# A helical minibinder against ribosomal protein uL1

The starting design is a 63-residue minibinder that lays its first and third helices against large ribosomal subunit protein uL1 of Mycobacterium tuberculosis. Every structure and outcome described here comes from computation, and none from measurement.

Target sequence: MSKTSKAYRAAAAKVDRTNLYTPLQAAKLAKETSSTKQDATVEVAIRLGVDPRKADQMVRGTVNLPHGTGKTARVAVFAVGEKADAAVAAGADVVGSDDLIERIQGGWLEFDAAIATPDQMAKVGRIARVLGPRGLMPNPKTGTVTADVAKAVADIKGGKINFRVDKQANLHFVIGKASFDEKLLAENYGAAIDEVLRLKPSSSKGRYLKKITVSTTTGPGIPVDPSITRNFAGE

Starting design: MREEEYFDLYIFATVAVKSERLRKRVIREIKRMQKKSVEEGVEYDFAEVMEKLSERIEKAEKQ

On the binder's first helix, Glu4 and Asp8 form salt bridges within a basic patch made of target Arg60, Lys141 and Arg164. Farther along, binder Phe12, Val15 and Ala16 gather around target Met121. The third helix follows the target from Ala122 to Arg129, with binder Glu48 and Glu51 pairing with target Arg129, and binder Glu58 with target Arg126. This design is the first running best, and each candidate is made from the running best of the moment and compared with it.

## The amino terminus and the two contact helices

Arg2Lys/Glu3Asp leaves predicted binding essentially unchanged. Binder Arg2 gives up its contacts with target Pro52 and Arg53, and the shorter acid at position 3 no longer holds target Ala55. Neither replacement finds a steady partner, which suggests that these terminal contacts contribute little. The starting design is retained.

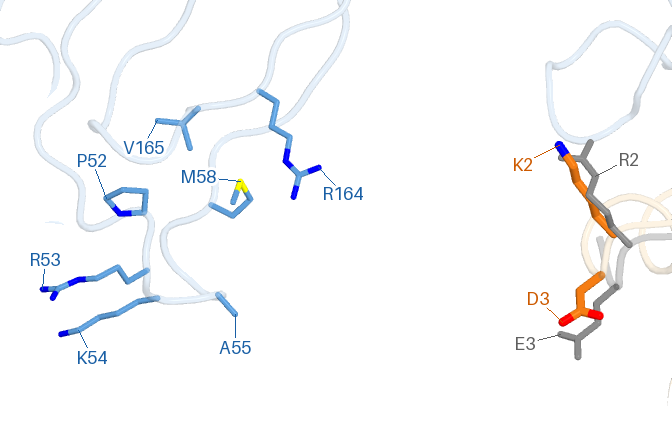
Arg2Lys/Glu3Asp near target Pro52, Arg53, Ala55 and Arg164, with old side chains in gray, new ones in orange and target residues in blue. Throughout, dashed lines are the polar contacts of just the one model drawn; the text counts only contacts that most of the models share.

Glu3Asp/Glu55Asp probably reduces predicted binding. Both substitutions keep the charge but shorten a side chain, one that rests on target Ala55 and one that rests on target Arg126. Lost reach is a possible cause, but the candidate cannot be placed reliably enough to tell.

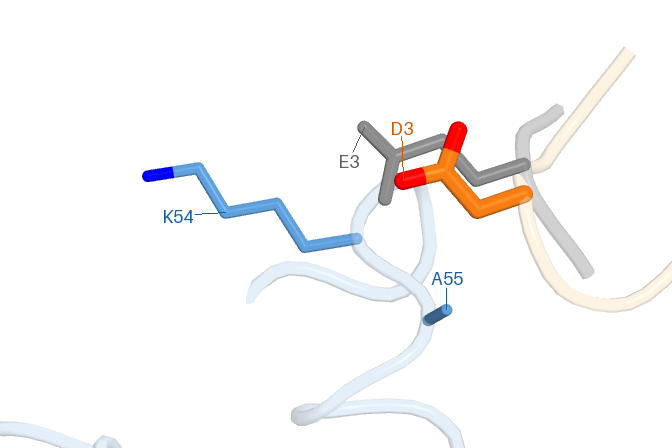
Glu3Asp beside target Lys54 and Ala55.

Glu3Met/Glu58Ala is predicted to bind worse. In the running best, binder Glu3 hydrogen-bonds to the backbone of target Ala55, while binder Glu58 lies against target Ala122 and Lys123 and pairs with Arg126. Removing two acids from a binder that faces a basic surface may be the cost, although the new binding mode is uncertain.

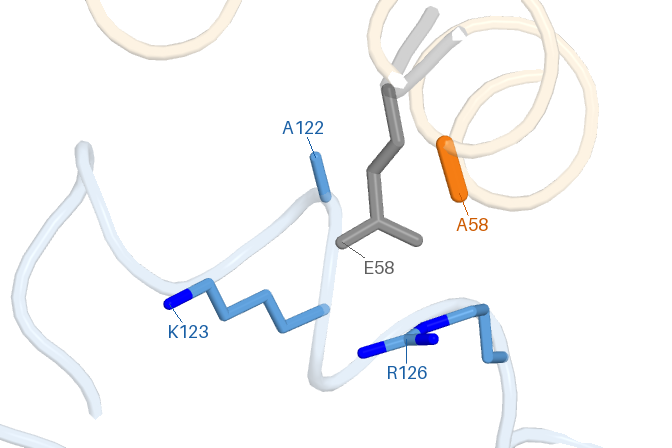
Glu58Ala with target Ala122, Lys123 and Arg126.

With Glu3Asp/Val15Glu, the design is expected to be a weaker binder. Binder Val15 sits against target Met121 and Val145, where a carboxylate would have to shed water without gaining a countercharge. No dependable structure confirms this reading, but the earlier tolerance of Glu3Asp directs suspicion toward position 15.

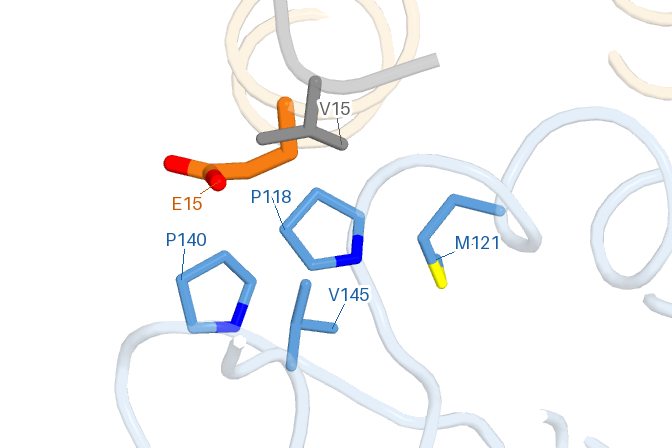
Val15Glu among target Pro118, Met121, Pro140 and Val145.

## The target surface from Met121 to Pro133

Glu4Asp/Ala47Tyr improves predicted binding and becomes the running best. Binder Ala47 reaches only target Ala128 and Arg129, whereas tyrosine extends to Gly132 and Pro133, whose exposed backbone and ring offer a good seat for an aromatic group. Binder Asp4 loses the glutamate's salt bridges in this model and only grazes target Lys141. The tyrosine is therefore the likelier source of the gain, though it is not tested alone.

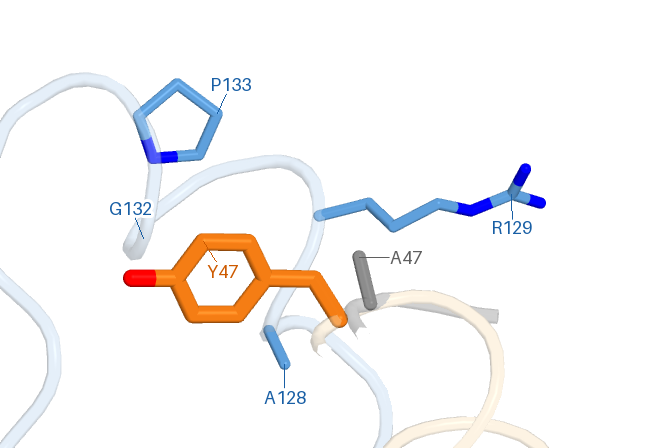
Ala47Tyr with target Ala128, Arg129, Gly132 and Pro133.

Predicted binding is slightly reduced by Glu55Lys/Glu58Trp. Both new side chains lie against target Arg126, and the tryptophan also touches target Lys123, but the salt bridge from binder position 58 is gone. Bulk apparently does not quite compensate for a poorer match of charges beside these basic residues.

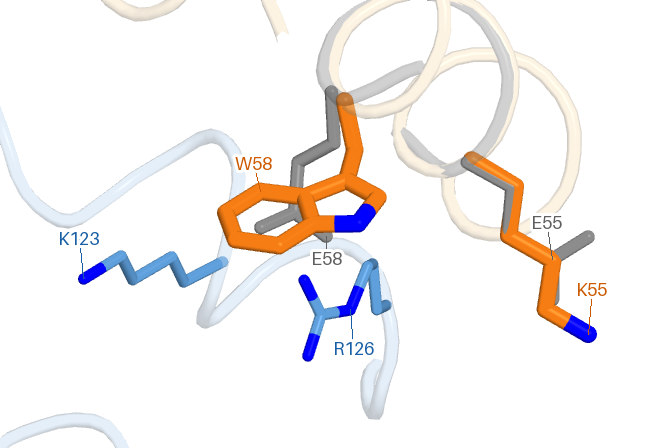
Glu55Lys/Glu58Trp near target Lys123 and Arg126, with the old binder superimposed on the new pose.

Val15Gln/Tyr47Asp is predicted to bind far worse, and no reliable arrangement of the complex emerges. A polar amide replaces the valine that now rests on target Pro118 and Met121, and a short acid replaces the ring over target Gly132 and Pro133. Each change plausibly spoils nonpolar packing, and their shares cannot be separated.

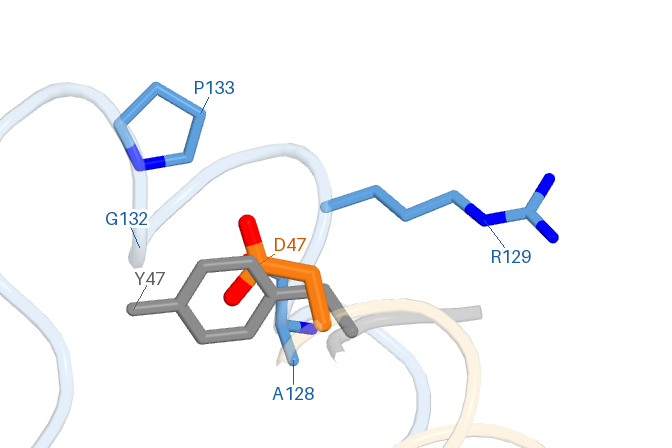
Tyr47Asp beside target Ala128, Arg129, Gly132 and Pro133.

Val15Leu/Tyr47Trp makes no appreciable difference to predicted binding and is not carried forward. The leucine trades target Pro118 and Met121 for Pro140 and Val145, while the tryptophan covers the tyrosine's site and adds target Met137. A few contacts lapse elsewhere. Both positions seem to accept larger side chains that preserve their hydrophobic or aromatic character.

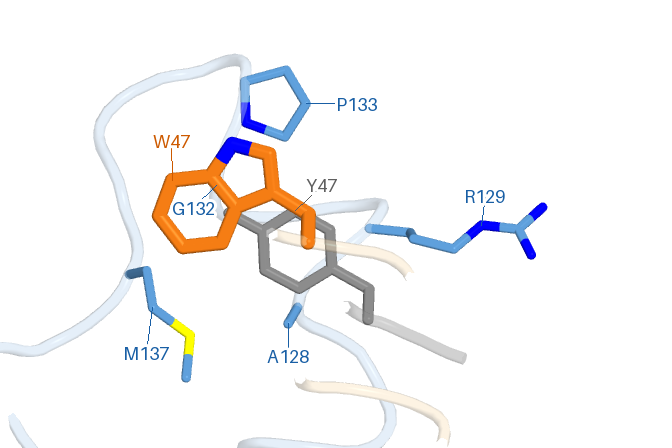
Tyr47Trp with target Ala128, Arg129, Gly132, Pro133 and Met137.

Ser54Ala/Glu61Gln is expected to be a slightly stronger binder, and both substitutions are kept. Binder Ala54 still fits against target Gly125 and Arg126, despite losing the serine's hydrogen bonds to the target backbone. Binder position 61 has no lasting contact in either form. The contacts do not explain the gain, though alanine's preference for helices may contribute.

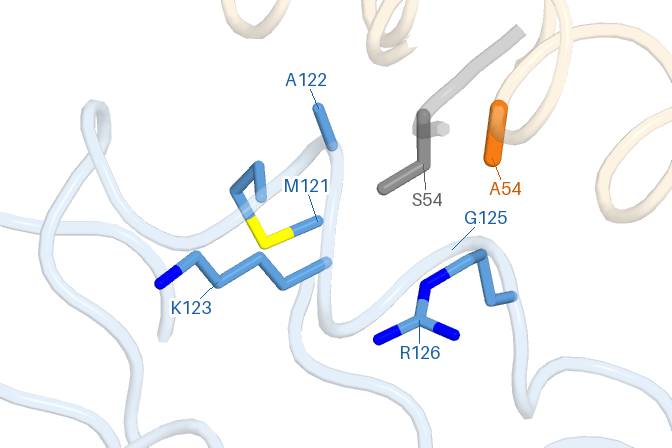
Ser54Ala facing target Ala122, Gly125 and Arg126.

## The basic patch and the Gly132 site

Phe7Glu/Lys31Glu is predicted to bind better and takes over as the running best. Binder Phe7, which by now leans on target Lys141, gives way to an acid that forms a salt bridge with it. Binder position 31, on the second helix, makes no steady target contact. The new ion pair may help, as may the more negative charge of the binder as a whole.

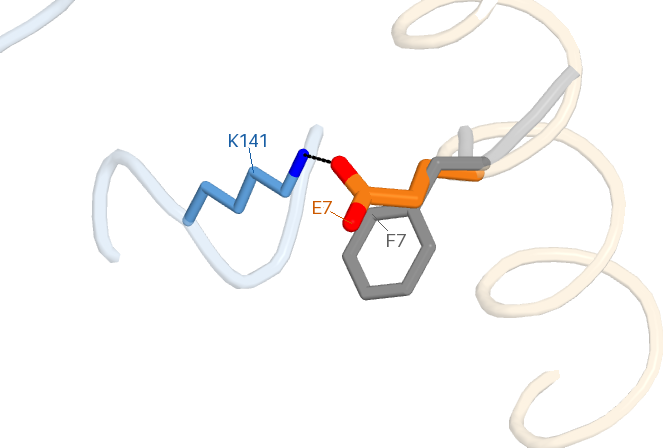
Phe7Glu next to target Lys141.

Glu7Phe/Tyr47Asp greatly reduces predicted binding. The salt bridge to target Lys141 reverts to simple packing. Binder Asp47 stays near target Ala128, Arg129 and Gly132, but lacks the tyrosine's contact with Pro133 and its hydrogen bond to the Gly132 backbone. Both contact helices thus lose interactions, which may account for the size of the drop.

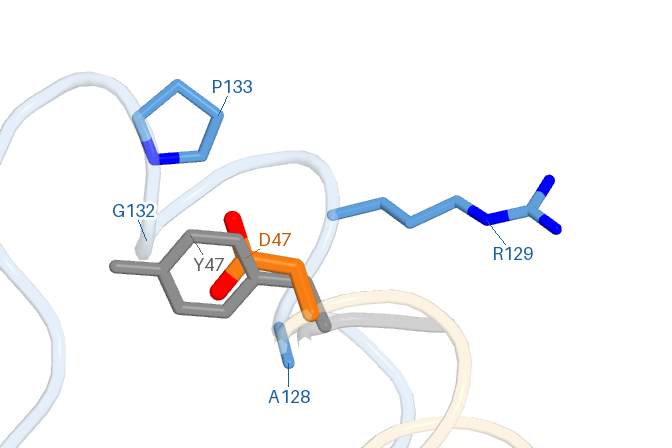
Tyr47Asp against target Ala128, Arg129, Gly132 and Pro133.

Asp4Glu/Tyr47Asp is expected to be a much weaker binder. In the running best, binder Asp4 touches target Met58 and pairs with Arg164, whereas the longer glutamate merely brushes target Lys141. Binder Asp47 reaches target Pro133 this time but loses Gly132, hydrogen bond included. Aspartate appears too small to span the surface that the ring covers.

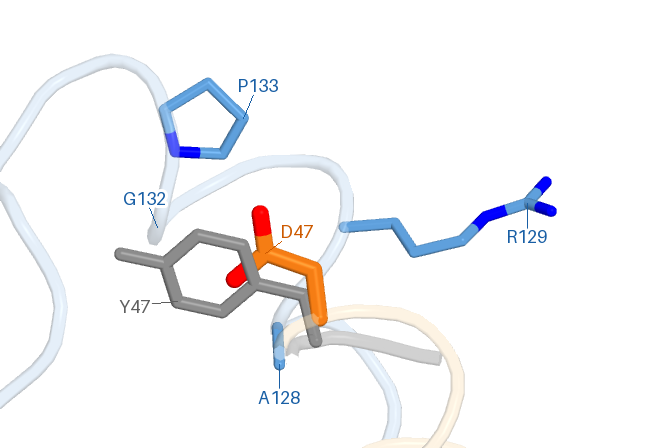
Tyr47Asp and the neighboring target residues Ala128, Arg129, Gly132 and Pro133.

## The Met121 patch, Arg126 and the binder's outer surface

Predicted binding improves with Tyr6Phe/Val15Ile, and the candidate becomes the running best. Binder Ile15 keeps the valine's contacts with target Pro118 and Met121 and adds Pro140 and Val145, combining surfaces that leucine only exchanged. Its branching matches valine's, with one more carbon to fill the site. Binder position 6 stays off the target, so the isoleucine is the more plausible contributor.

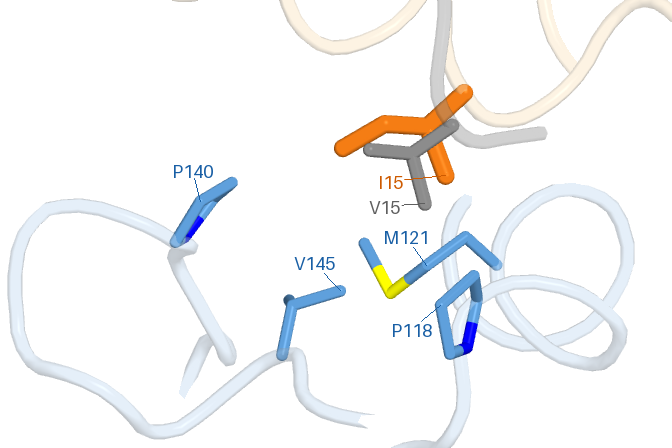
Val15Ile among target Pro118, Met121, Pro140 and Val145.

Glu40Asp/Glu55Asp is predicted to bind about as well as the running best, which stays in place. Binder position 40 has no steady partner, and Asp55 turns a packing contact with target Arg126 into a salt bridge. An exposed ion pair competes with water, which may be why this one brings no evident benefit.

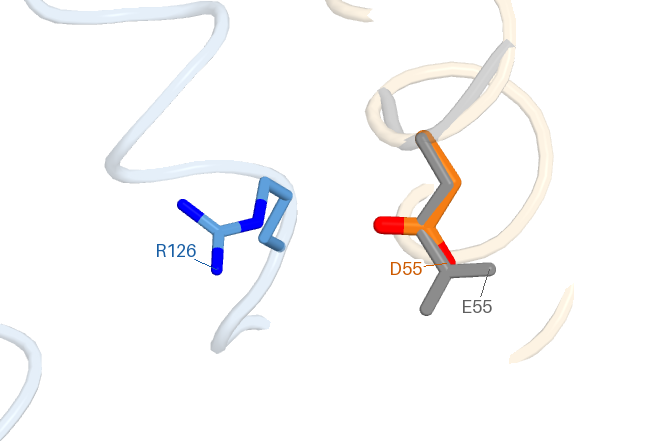
Glu55Asp beside target Arg126.

Tyr10Lys/Lys62Ala slightly improves predicted binding and is carried forward. Neither binder position holds the target before or after the change, so direct contacts offer no explanation. An effect on the binder's own helices is possible but remains conjecture.

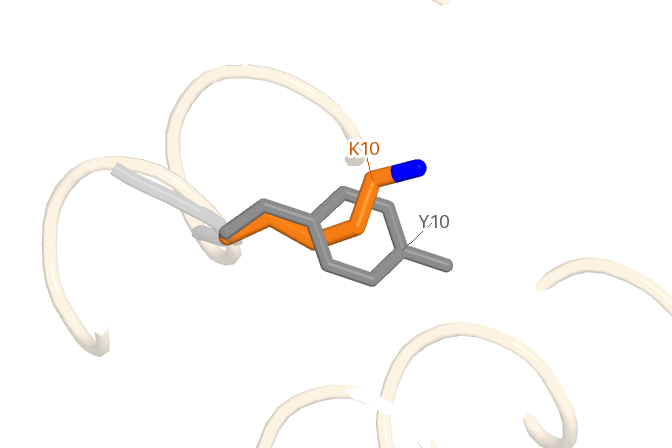
Tyr10Lys, with no target residue near enough to be drawn.

With Lys36Ala/Glu55Asp, predicted binding is effectively unchanged, and the substitutions are dropped. Binder position 36 lies outside the interface, and either acid at position 55 now only skims target Arg126. The binder's amino terminus gains contacts with target Pro52 and Arg53 while binder Ile15 loses target Val145, so small shifts may cancel.

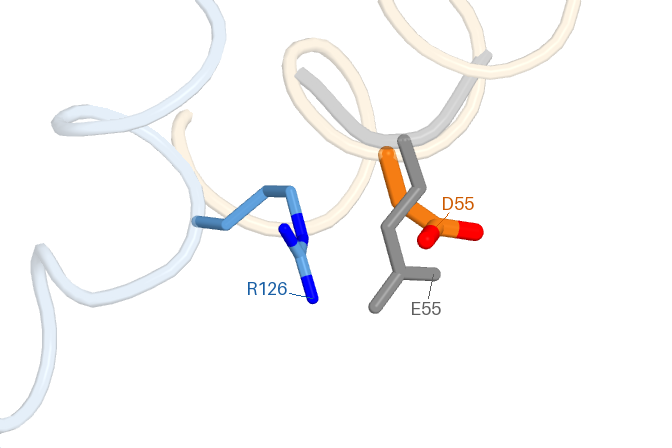
Glu55Asp near target Arg126.

Glu3Ser/Glu58Tyr is expected to be neither a stronger nor a weaker binder, and the running best stands. The serine remains against target Ala55 without the backbone hydrogen bond. The tyrosine rests on target Arg126 but forfeits the salt bridge and the contacts with target Ala122 and Lys123. A new salt bridge between binder Glu5 and target Arg164 may offset these losses.

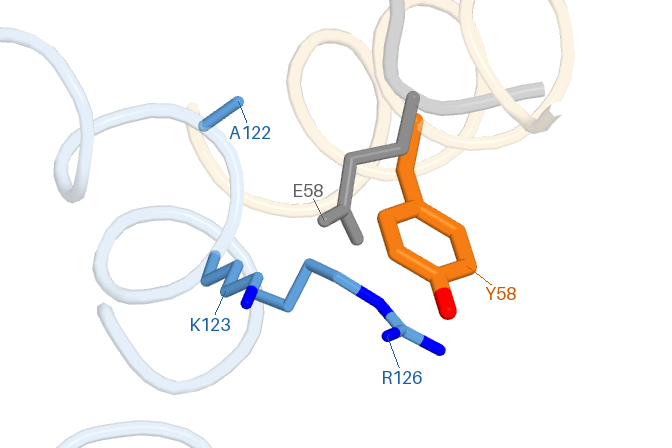
Glu58Tyr with target Ala122, Lys123 and Arg126.

## Around target Arg164 and Arg129

Asp4Arg/Glu51Phe is predicted to bind worse. Binder Asp4, now paired with target Arg60 and Arg164, becomes a positive residue close to target Lys141, and binder Asp8 also loses its bridge to target Arg60. The phenylalanine still touches target Arg126 and Arg129 but lacks the glutamate's hydrogen bond to the Arg129 backbone. Charge repulsion and lost polar contacts are both reasonable causes.

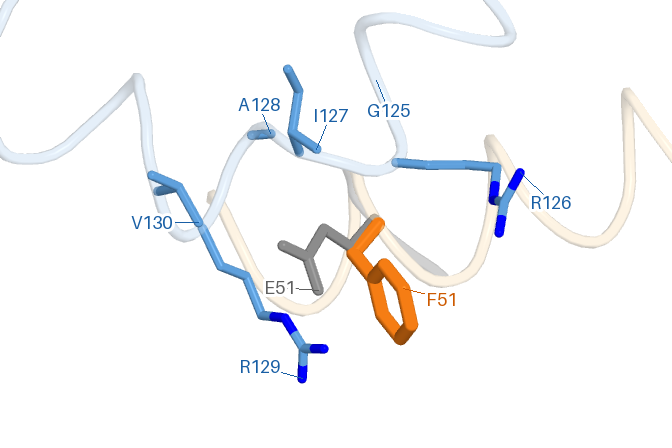
Glu51Phe along the target helix from Gly125 to Val130.

Arg2Lys/Tyr47Asp reduces predicted binding. Binder Lys2 remains near the like charge of target Arg164 and adds a contact with target Lys167. Binder Asp47 loses target Pro133 and Met137, along with the hydrogen bond to Gly132. Since Arg2Lys was tolerated in an earlier pair, the missing ring is the likelier cause.

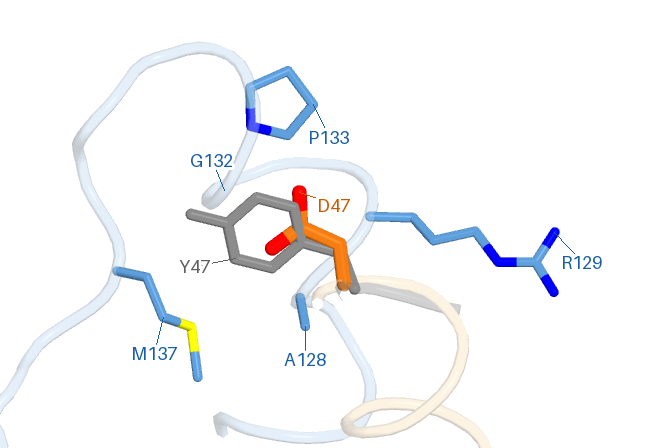
Tyr47Asp with target Ala128, Arg129, Gly132, Pro133 and Met137.

## The interface as a whole

The best design overall is the candidate that introduces Tyr10Lys/Lys62Ala. It also carries Glu4Asp/Ala47Tyr, Ser54Ala/Glu61Gln, Phe7Glu/Lys31Glu and Tyr6Phe/Val15Ile. It is predicted to bind far better than the starting design, and its interface is modelled with confidence.

Final design: MREDEFEDLKIFATIAVKSERLRKRVIREIERMQKKSVEEGVEYDFYEVMEKLAERIEKAQAQ

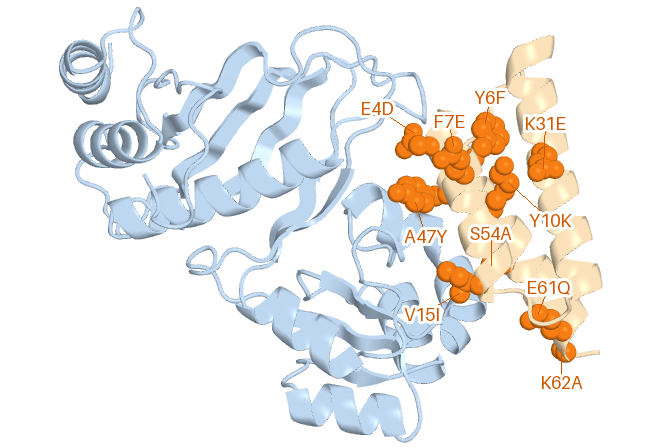
The whole final complex, with the target in pale blue, the binder in pale orange and side chains that differ from the start as orange spheres.

The predictions favor a binder with two nonpolar anchors supported by acidic side chains. One anchor is an aromatic ring at binder position 47, spread over target Ala128, Arg129, Gly132, Pro133 and Met137. Tyrosine also offers a hydrogen bond to the backbone there, and tryptophan appears tolerated. The other is a branched hydrophobic residue at binder position 15, where isoleucine spans target Pro118, Met121, Pro140 and Val145. Binder Phe12 and Met50 extend the nonpolar contact, and alanine suffices at position 54, opposite target Gly125.

The favored acids are at binder positions 4 and 8, facing target Arg60, Lys141 and Arg164, and at binder positions 51 and 58, along target Arg129 and Arg126. Glutamate at binder position 7 accompanies a gain, although its salt bridge does not persist in the final model. Binder positions 2, 3 and 55 seem more permissive, and tyrosine can stand in at 58 in one pairing.

Because the substitutions come in pairs, each of these assignments is an inference. The predictions most consistently disfavor aspartate at binder position 47 and a polar or charged residue at 15. They also argue against replacing acids with positive side chains opposite the target's arginines and lysines.